Minibinder mutations against a PepSY-like protein from Leeuwenhoekiella

The binder covered a stretch of beta strands and neighbouring loops on the target, a beta-lactamase-inhibitor-like, PepSY-like protein from Leeuwenhoekiella (the sequence may be a single domain). This surface mixed glutamines, threonines and charged residues with alanines and leucines. All structures and changes in binding described here were computed, and none was measured.

Target sequence: MKTIALILMTAVLSLSSQAQEIPKNVQTNFEVHYPDAQEVQWEVTSKAYQVSFVEDQAQHTHWYSADGYLLKTQKSADASVLPEPVQQKIASTYEAYRIAQVTQQVAEGYVTYQLALAHAEAPALAVQVSHDGRILEKLPLETALSSRQSF

Starting binder, 69 residues in two helices: QRRRRRRRAINAALYRAFNQLWNLREEYLERRRRRATTDDDDDDDDDDRRRYLAAAQEAAALIEALINQ

A model of the two together, with the target as the first chain:
């Protein structure tokens, strides 16, 4: 009796902990705007409530405040959506690379692109670029694998 | 048909791996910023850094396996 009750209590506490973290008003706001979203997964971060989902075969990630305000969005996109200044900057700066994946980000009314750049021999790059073609950040994957990685 | 389905699956996996890499980095930096304003414990920063690096290495390995397919 005691051993069985302890095991059940542990399992219940684990499940209950996960179920109680996302505010209902945030979940309801999301469901109203994205009723057809699939593969919905919520996560609590230090600043926001994050939801990942699939809609129209695109990957999406949204961040909400506790009050239900949409703070940031990301979605997968085709490289054809990139503004001409971005395409020209990438082509001239990363000549031996190809664009393997595009994420469009909207935050604070500002559009940026996170690009996965592939090379036949060198490690891939993660690059964030503004809509007007300014490189905002570059993260080589070899530095991500290093114990002395700079952030 | 099959080639397009495989390509979509690879692209989805790449999105998730890069999204994880960027967002884990942002979360780590945010936690570090918060500790700097509250007389933080250096052991907590070392734990957060180790968790980030392990997850980032996992994401990077997946990216390298998929990106040239």
């Amino acid at each position: 009796m005691k051993t069985i009750a302890l095991i059940l209590m542990t399992a219940v506490l684990s499940l209950s902990s996960q179920a109680q973290e996302i505010p209902k008003n945030v979940q309801t706001n999301f469901e109203v705007h994205y009723p057809d979203a699939q593969e919905v997964q919520w996560e609590v971060t230090s600043k926001a409530y994050q939801v990942s989902f699939v809609e129209d075969q695109a990957q999406h990630t949204h961040w909400y405040s506790a009050d239900g305000y949409l703070l940031k969005t990301q979605k997968s996109a085709d490289a054809s959506v990139l503004p001409e200044p971005v395409q020209q900057k990438i082509a001239s700066t990363y000549e031996a690379y190809r664009i393997a994946q595009v994420t469009q980000q909207v935050a604070e009314g500002y559009v940026t692109y996170q690009l996965a750049l592939a090379h036949a021999e060198a490690p891939a790059l993660a690059v964030q670029v503004s809509h007007d073609g300014r490189i905002l950040e570059k993260l080589p994957l070899e530095t991500a694998l290093s114990s002395r990685q700079s952030f | 048909q099959r080639r397009r389905r495989r390509r979509r699956a690879i692209n989805a996996a790449l999105y998730r791996a890069f999204n994880q890499l960027w967002n884990l980095r942002e979360e780590y930096l945010e936690r570090r910023r918060r500790r700097a304003t509250t007389d933080d414990d250096d052991d907590d920063d070392d734990d957060d850094r180790r968790r980030y690096l392990a997850a980032a290495q996992e994401a990077a390995a997946l990216i390298e396996a998929l990106i040239n397919q």

A script chose the mutations. Each design was made from the running best, initially the starting binder, and compared with it. Mutated residues always belong to the binder.

Tyr15Arg sharply decreased predicted affinity. In the first helix, Tyr15 had packed against the target's Gln59, Lys75, Ser76 and Thr103 and hydrogen-bonded to Thr61, including its backbone. With arginine, the binder could not be placed reliably. The site probably needed a flat ring with a hydroxyl, and a positive charge near Lys75 may have been unwelcome.

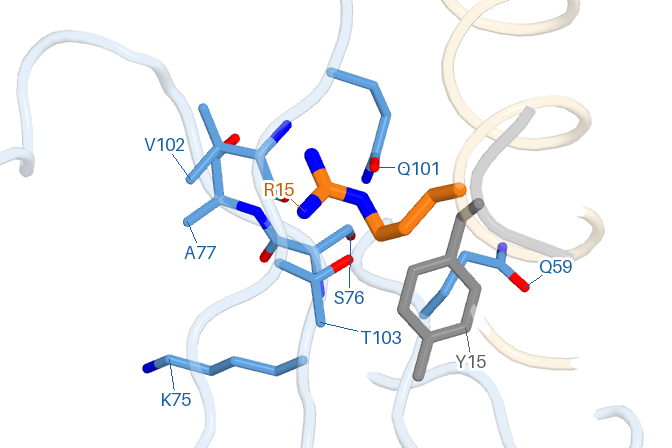
Tyr15Arg near target Gln59, Lys75, Ser76 and Thr103, with the old side chain gray, the new one orange and target residues blue. Here and below, any dashes link polar atoms that lie close in one sampled model; the discussion ignores those that don't recur across predictions.

The design with Trp22Gln, Arg32Glu and Ile67Phe underperformed badly in silico, leaving its position uncertain. Trp22 had covered target Gln114, Ala126, Val127, Gln128 and Glu137, while Ile67, in the second helix, had rested on Ala100, Ala118 and Ala124. Arg32 had no lasting contact. Losing the broad ring was a plausible cause, though the three effects could not be separated.

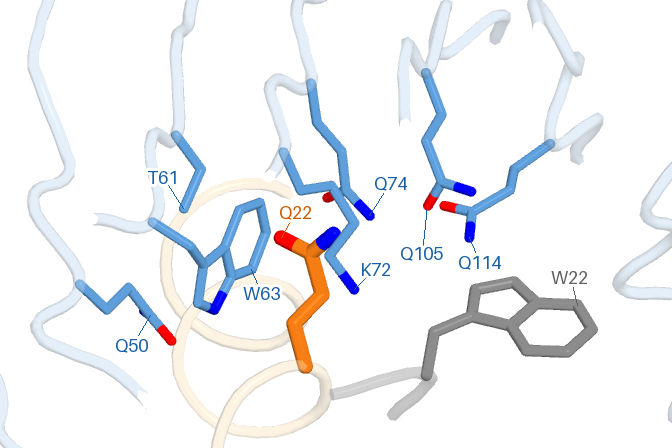
Trp22Gln among target Trp63, Gln74 and Gln114.

With Phe18Met, the modelled interface improved. Phe18 had packed on the target's Ala116 and Ala126, and methionine kept both while also reaching Leu115. A flexible hydrophobic chain apparently fitted this patch better than a rigid ring. Elsewhere, binder Arg25 gained packing against target Glu137, while binder Glu27 lost target Ser46 and binder Ile67 lost target Ala124. This design became the running best.

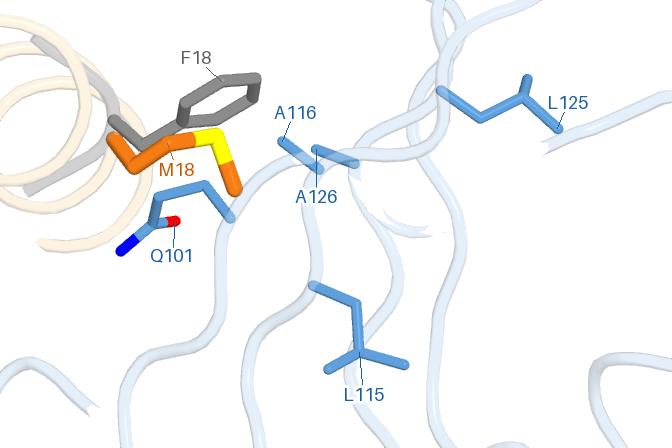
Phe18Met beside target Leu115, Ala116 and Ala126.

Met18Asn, Asn19Thr and Asn23Gln together made the modelled interaction much weaker, and no dependable arrangement emerged. Asn19 had hydrogen-bonded to target Thr61 and Gln74, whereas Asn23 had only grazed Trp63, Lys72 and Gln74. Putting a short polar amide on Met18's hydrophobic patch may have been costly, but it was not tested alone.

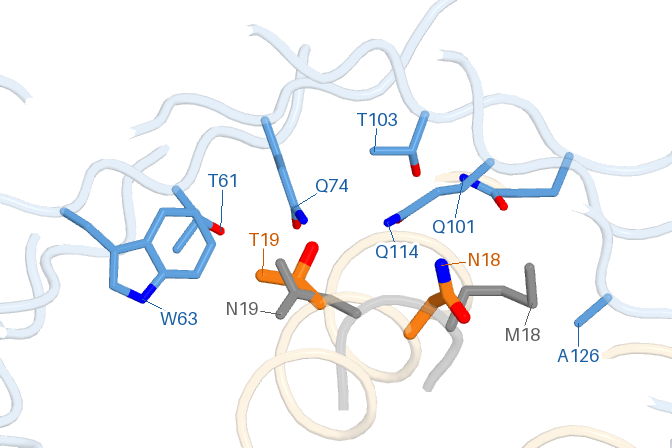
Met18Asn and Asn19Thr near target Thr61, Gln74 and Ala126.

Predicted affinity decreased steeply with Arg8Ala, Asn23Gln and Glu26Asp, and the binding geometry became unclear. Arg8 had no regular partner and Asn23 was marginal, but Glu26 had formed a salt bridge with the target's Lys72. The shorter aspartate may have fallen short of it, although either other mutation could have contributed.

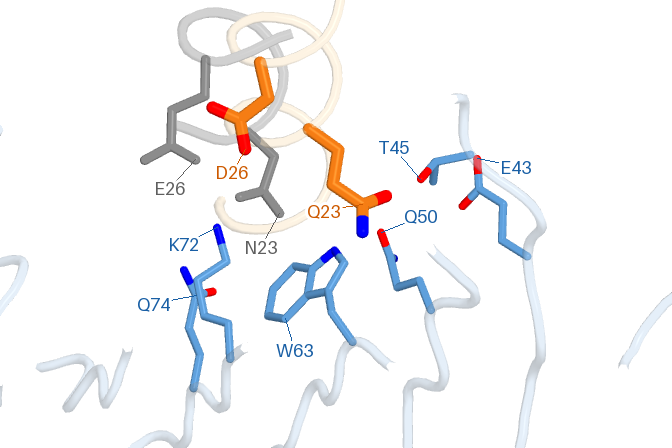
Asn23Gln and Glu26Asp near target Trp63, Lys72 and Gln74.

Under Ala12Ser, Met18Ile and Trp22Leu, the modelled interface deteriorated severely, with no trustworthy placement. Ala12 had touched target Gln59, and Met18 and Trp22 had sat together over Ala126. Both replacements there were still hydrophobic, which suggested that shape also mattered, unless the serine was responsible.

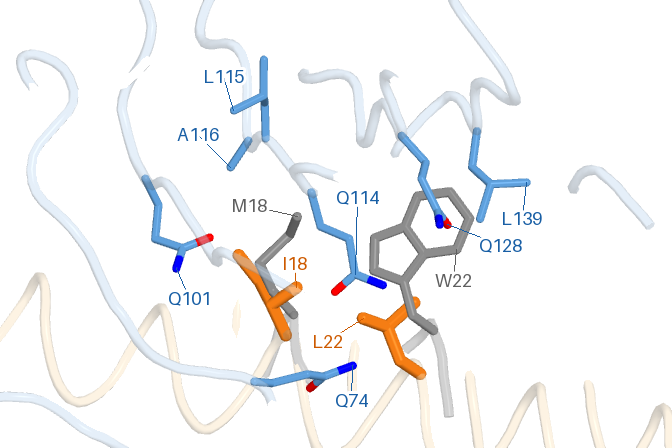
Trp22Leu and Met18Ile near target Gln114, Leu115, Ala116 and Leu139.

Glu64Met underperformed by a wide margin in silico. Glu64 had hydrogen-bonded to the backbone of target Ala124 and packed against Leu141 and Thr143. The variant had no well-defined binding mode, and the old contacts alone did not establish why.

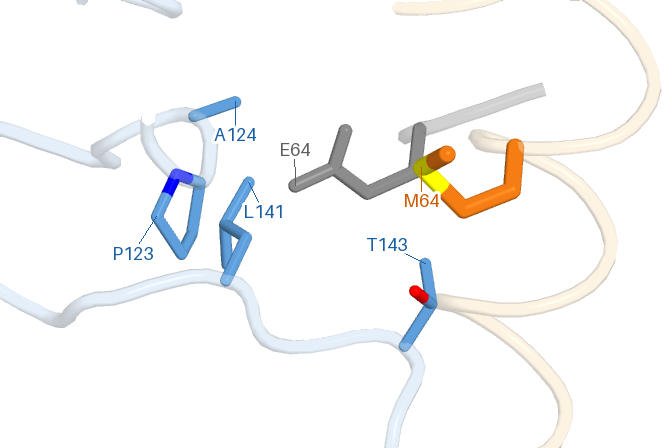
Glu64Met near target Ala124, Leu141 and Thr143.

Arg49Lys left predicted affinity essentially unchanged. Neither side chain made a persistent contact with the target, and the positive charge was preserved. The mutation was not kept.

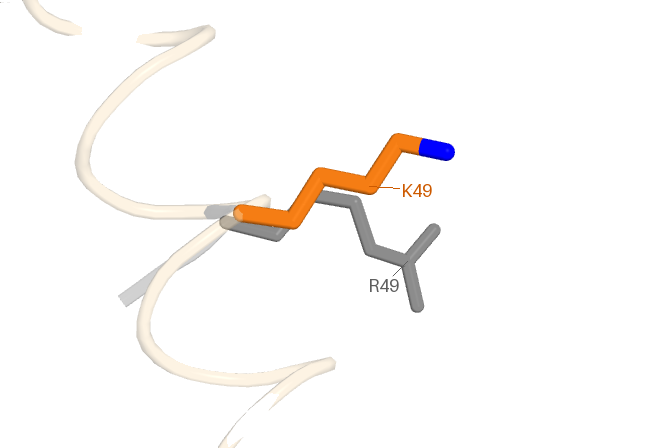
Arg49Lys, with no target residue close enough to be drawn.

Ala60Thr made the modelled interaction far weaker. Ala60 had packed against the target's Leu141, and with threonine the binder found no convincing position. A branched side chain may have crowded this contact, and threonine also favors helices less than alanine does.

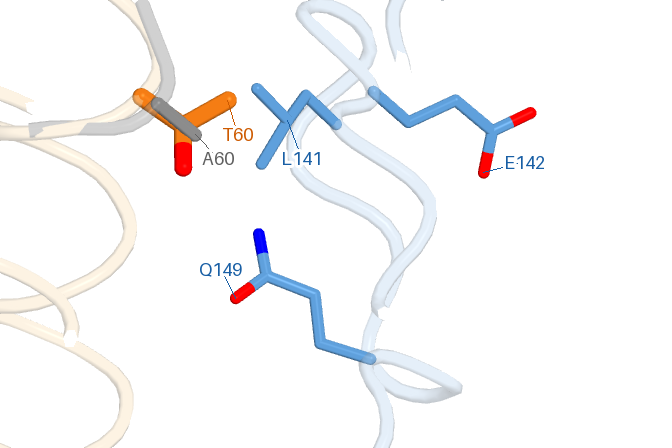
Ala60Thr beside target Leu141 and Glu142.

Glu64Phe performed about as well in silico as the running best and was set aside. The hydrogen bond to target Ala124 disappeared, and the ring only brushed Thr143. Binder Ile67 also lost target Ala116, and binder Asn68 lost its hydrogen bond to target Arg98. Glutamate's contacts thus seemed dispensable, leaving the methionine result unexplained.

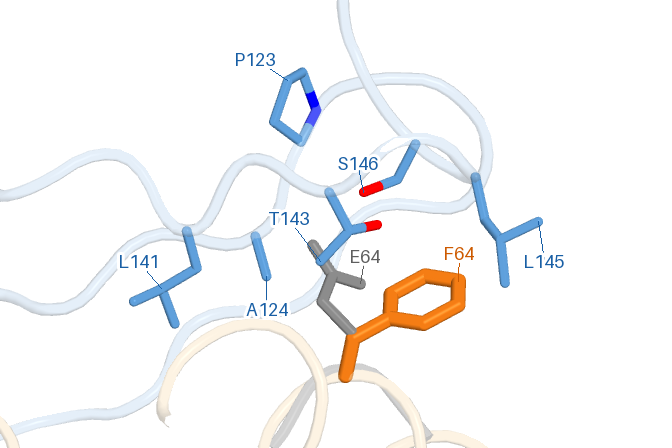
Glu64Phe near target Ala124, Leu141 and Thr143.

Combining Glu27Gln, Tyr52Phe and Ala60Pro greatly decreased predicted affinity, and the complex could not be modelled with confidence. Of the three original residues, only Ala60 had a steady contact, with target Leu141. Proline disrupts helices, making it the likeliest cause, though it was not isolated.

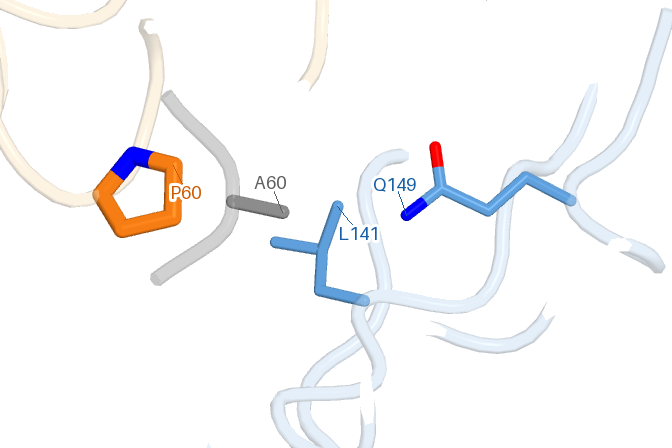
Ala60Pro near target Leu141 and Gln149.

The modelled interface deteriorated drastically with Leu14Tyr. Leu14 had leaned on the target's Gln101, and the variant's position was unresolved. The longer, stiffer tyrosine probably needed more room than the site offered.

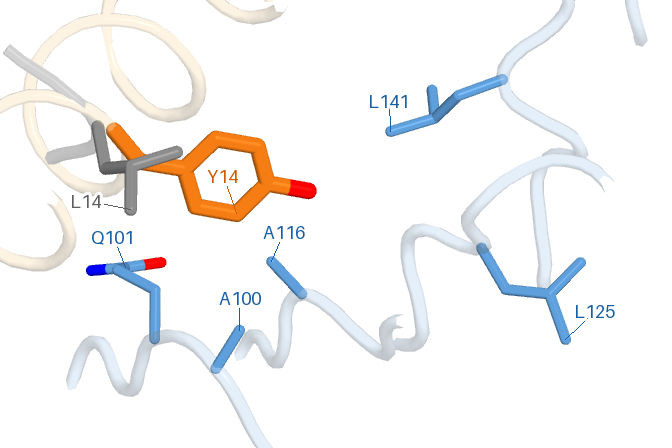
Leu14Tyr near target Ala100, Gln101 and Ala116.

Trp22Gln, Asn23Ser and Tyr52Trp produced a much weaker modelled interaction, without a credible placement. Asn23 and Tyr52 had contributed little contact, whereas Trp22 had spread from target Gln114 and Ala126 to Leu139. Suspicion again fell on losing the ring, and again other mutations prevented a firm attribution.

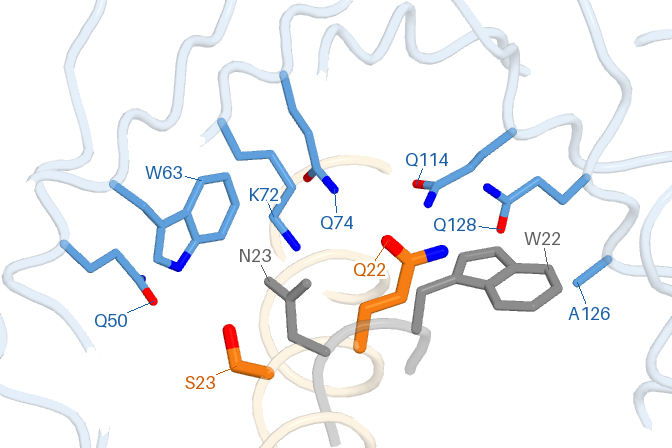
Trp22Gln and Asn23Ser near target Trp63, Gln114, Ala126 and Gln128.

The design carrying Trp22Phe, Glu30Asp and Ile67Glu outperformed the running best in silico and replaced it. Phe22 kept tryptophan's contacts with the target except Glu137. Asp30 retained the salt bridge to target Lys47 but not the packing. Where Ile67 had hydrogen-bonded through its backbone to target Arg98, Glu67 formed a salt bridge, still touching Ala118 but leaving Ala100 and Ala116.

Binder Ile63 moved from target Leu141 onto those two alanines, and binder Arg49 picked up target Phe151. The hydrogen bonds from binder Glu64 to target Ala124 and binder Asn68 to target Arg98 were lost. The new charge pair and repacking plausibly helped, but the credit belonged to the three mutations jointly.

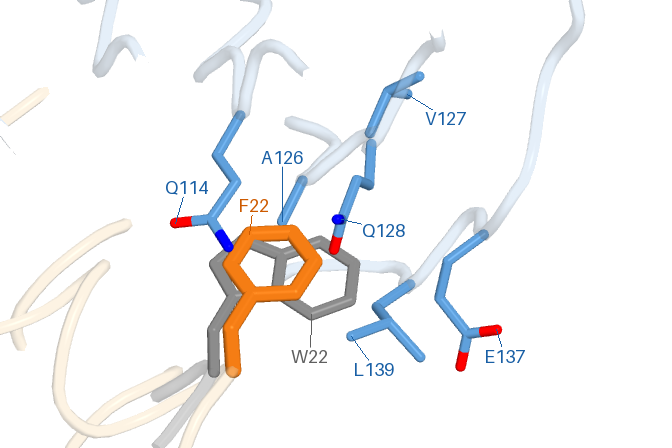
Trp22Phe against target Gln114, Ala126, Val127, Gln128 and Leu139.

Gln20Arg, Ala54Glu and Ala59Thr made little difference to predicted affinity and were not retained. Positions 20 and 54 had no steady contact before or after, and Thr59 packed on target Leu141 as alanine had. Binder Leu66 took over target Ala100 from binder Ile63, and binder Leu53 gained target Ala144. Threonine appeared easier to accommodate here than at position 60.

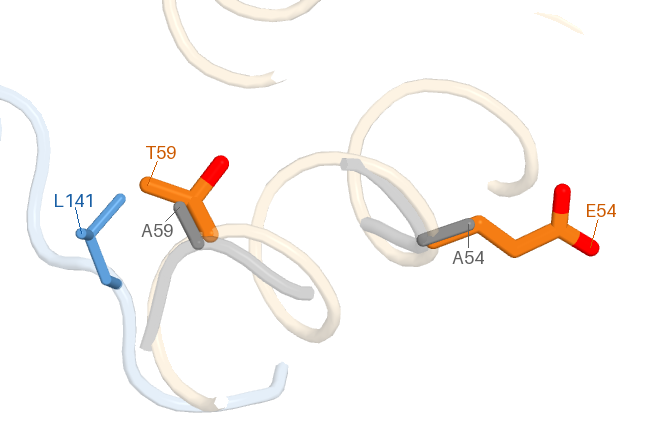
Ala59Thr and Ala54Glu, with target Leu141.

With Leu24Ile, Tyr52Glu and Glu64Tyr, the modelled interaction stayed about as strong, so the running best stood. Position 52 exchanged packing on target Phe151 for a glancing contact with Leu139, and positions 24 and 64 lost faint contacts with Phe151 and Thr143, respectively. Binder Phe22 lost target Leu139, while binder Tyr15 gained a hydrogen bond to the backbone of target Gln74. The lost contacts seemed peripheral, unless that gain offset them.

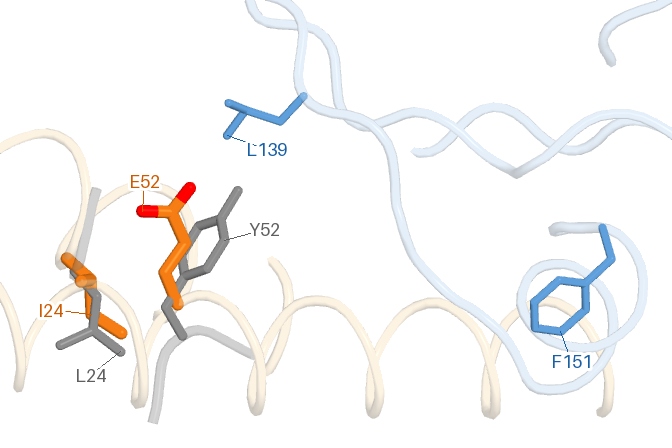
Tyr52Glu and Leu24Ile near target Leu139 and Phe151.

Asn19Thr left the modelled interface about as good as before and was not adopted. Asparagine's hydrogen bonds to target Thr61 and Gln74 gave way to packing on Gln74, while binder Tyr15 gained a hydrogen bond to that residue's backbone. This tolerance suggested that Met18Asn or Asn23Gln had driven the earlier loss involving Asn19Thr, although the background differed.

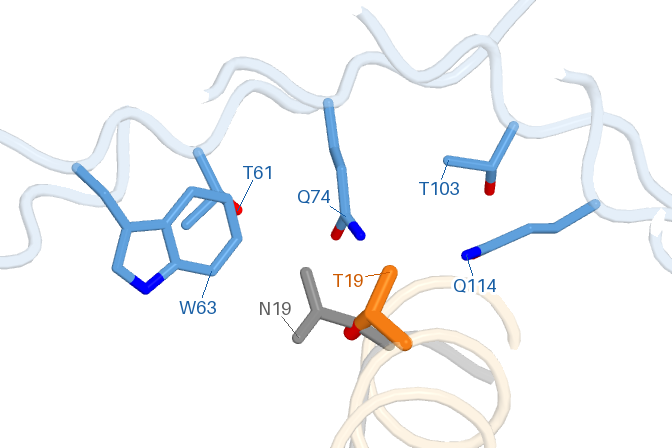
Asn19Thr near target Thr61, Trp63 and Gln74.

The best design overall carried Phe18Met, Trp22Phe, Glu30Asp and Ile67Glu. It outperformed the starting binder in silico, and its interface was predicted with confidence.

Final binder sequence: QRRRRRRRAINAALYRAMNQLFNLREEYLDRRRRRATTDDDDDDDDDDRRRYLAAAQEAAALIEALENQ

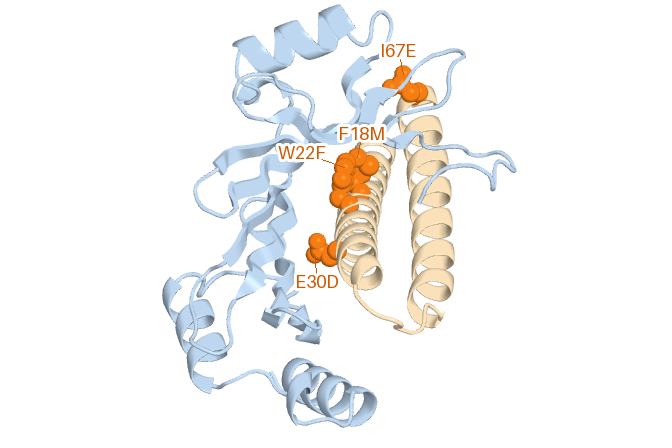
The whole final complex, with the target pale blue, the binder pale orange and side chains that differ from the start as orange spheres.

The predictions favored a first helix with tyrosine at 15 by target Thr61, leucine at 14 against Gln101, and methionine at 18 over Leu115, Ala116 and Ala126. Position 22 appeared to want an aromatic ring over Ala126 and Val127, with phenylalanine sufficient. On the second helix, they favored a small alanine at 60 against target Leu141, with Ile63 covering Ala100, Ala116 and Ala118. Around this core, binder Arg25, Glu26, Asp30 and Glu67 paired with target Glu137, Lys72, Lys47 and Arg98, respectively, although no salt bridge was tested alone.

The clearest substitutions to avoid were arginine at 15, tyrosine at 14, threonine at 60 and, for unknown reasons, methionine at 64. Evidence against asparagine or isoleucine at 18, glutamine or leucine at 22, and proline at 60 came only from combined mutations. Positions 19, 20, 24, 49, 52, 54 and 59 each tolerated a substitution, and 64 accepted aromatic rings, with little change in predicted affinity.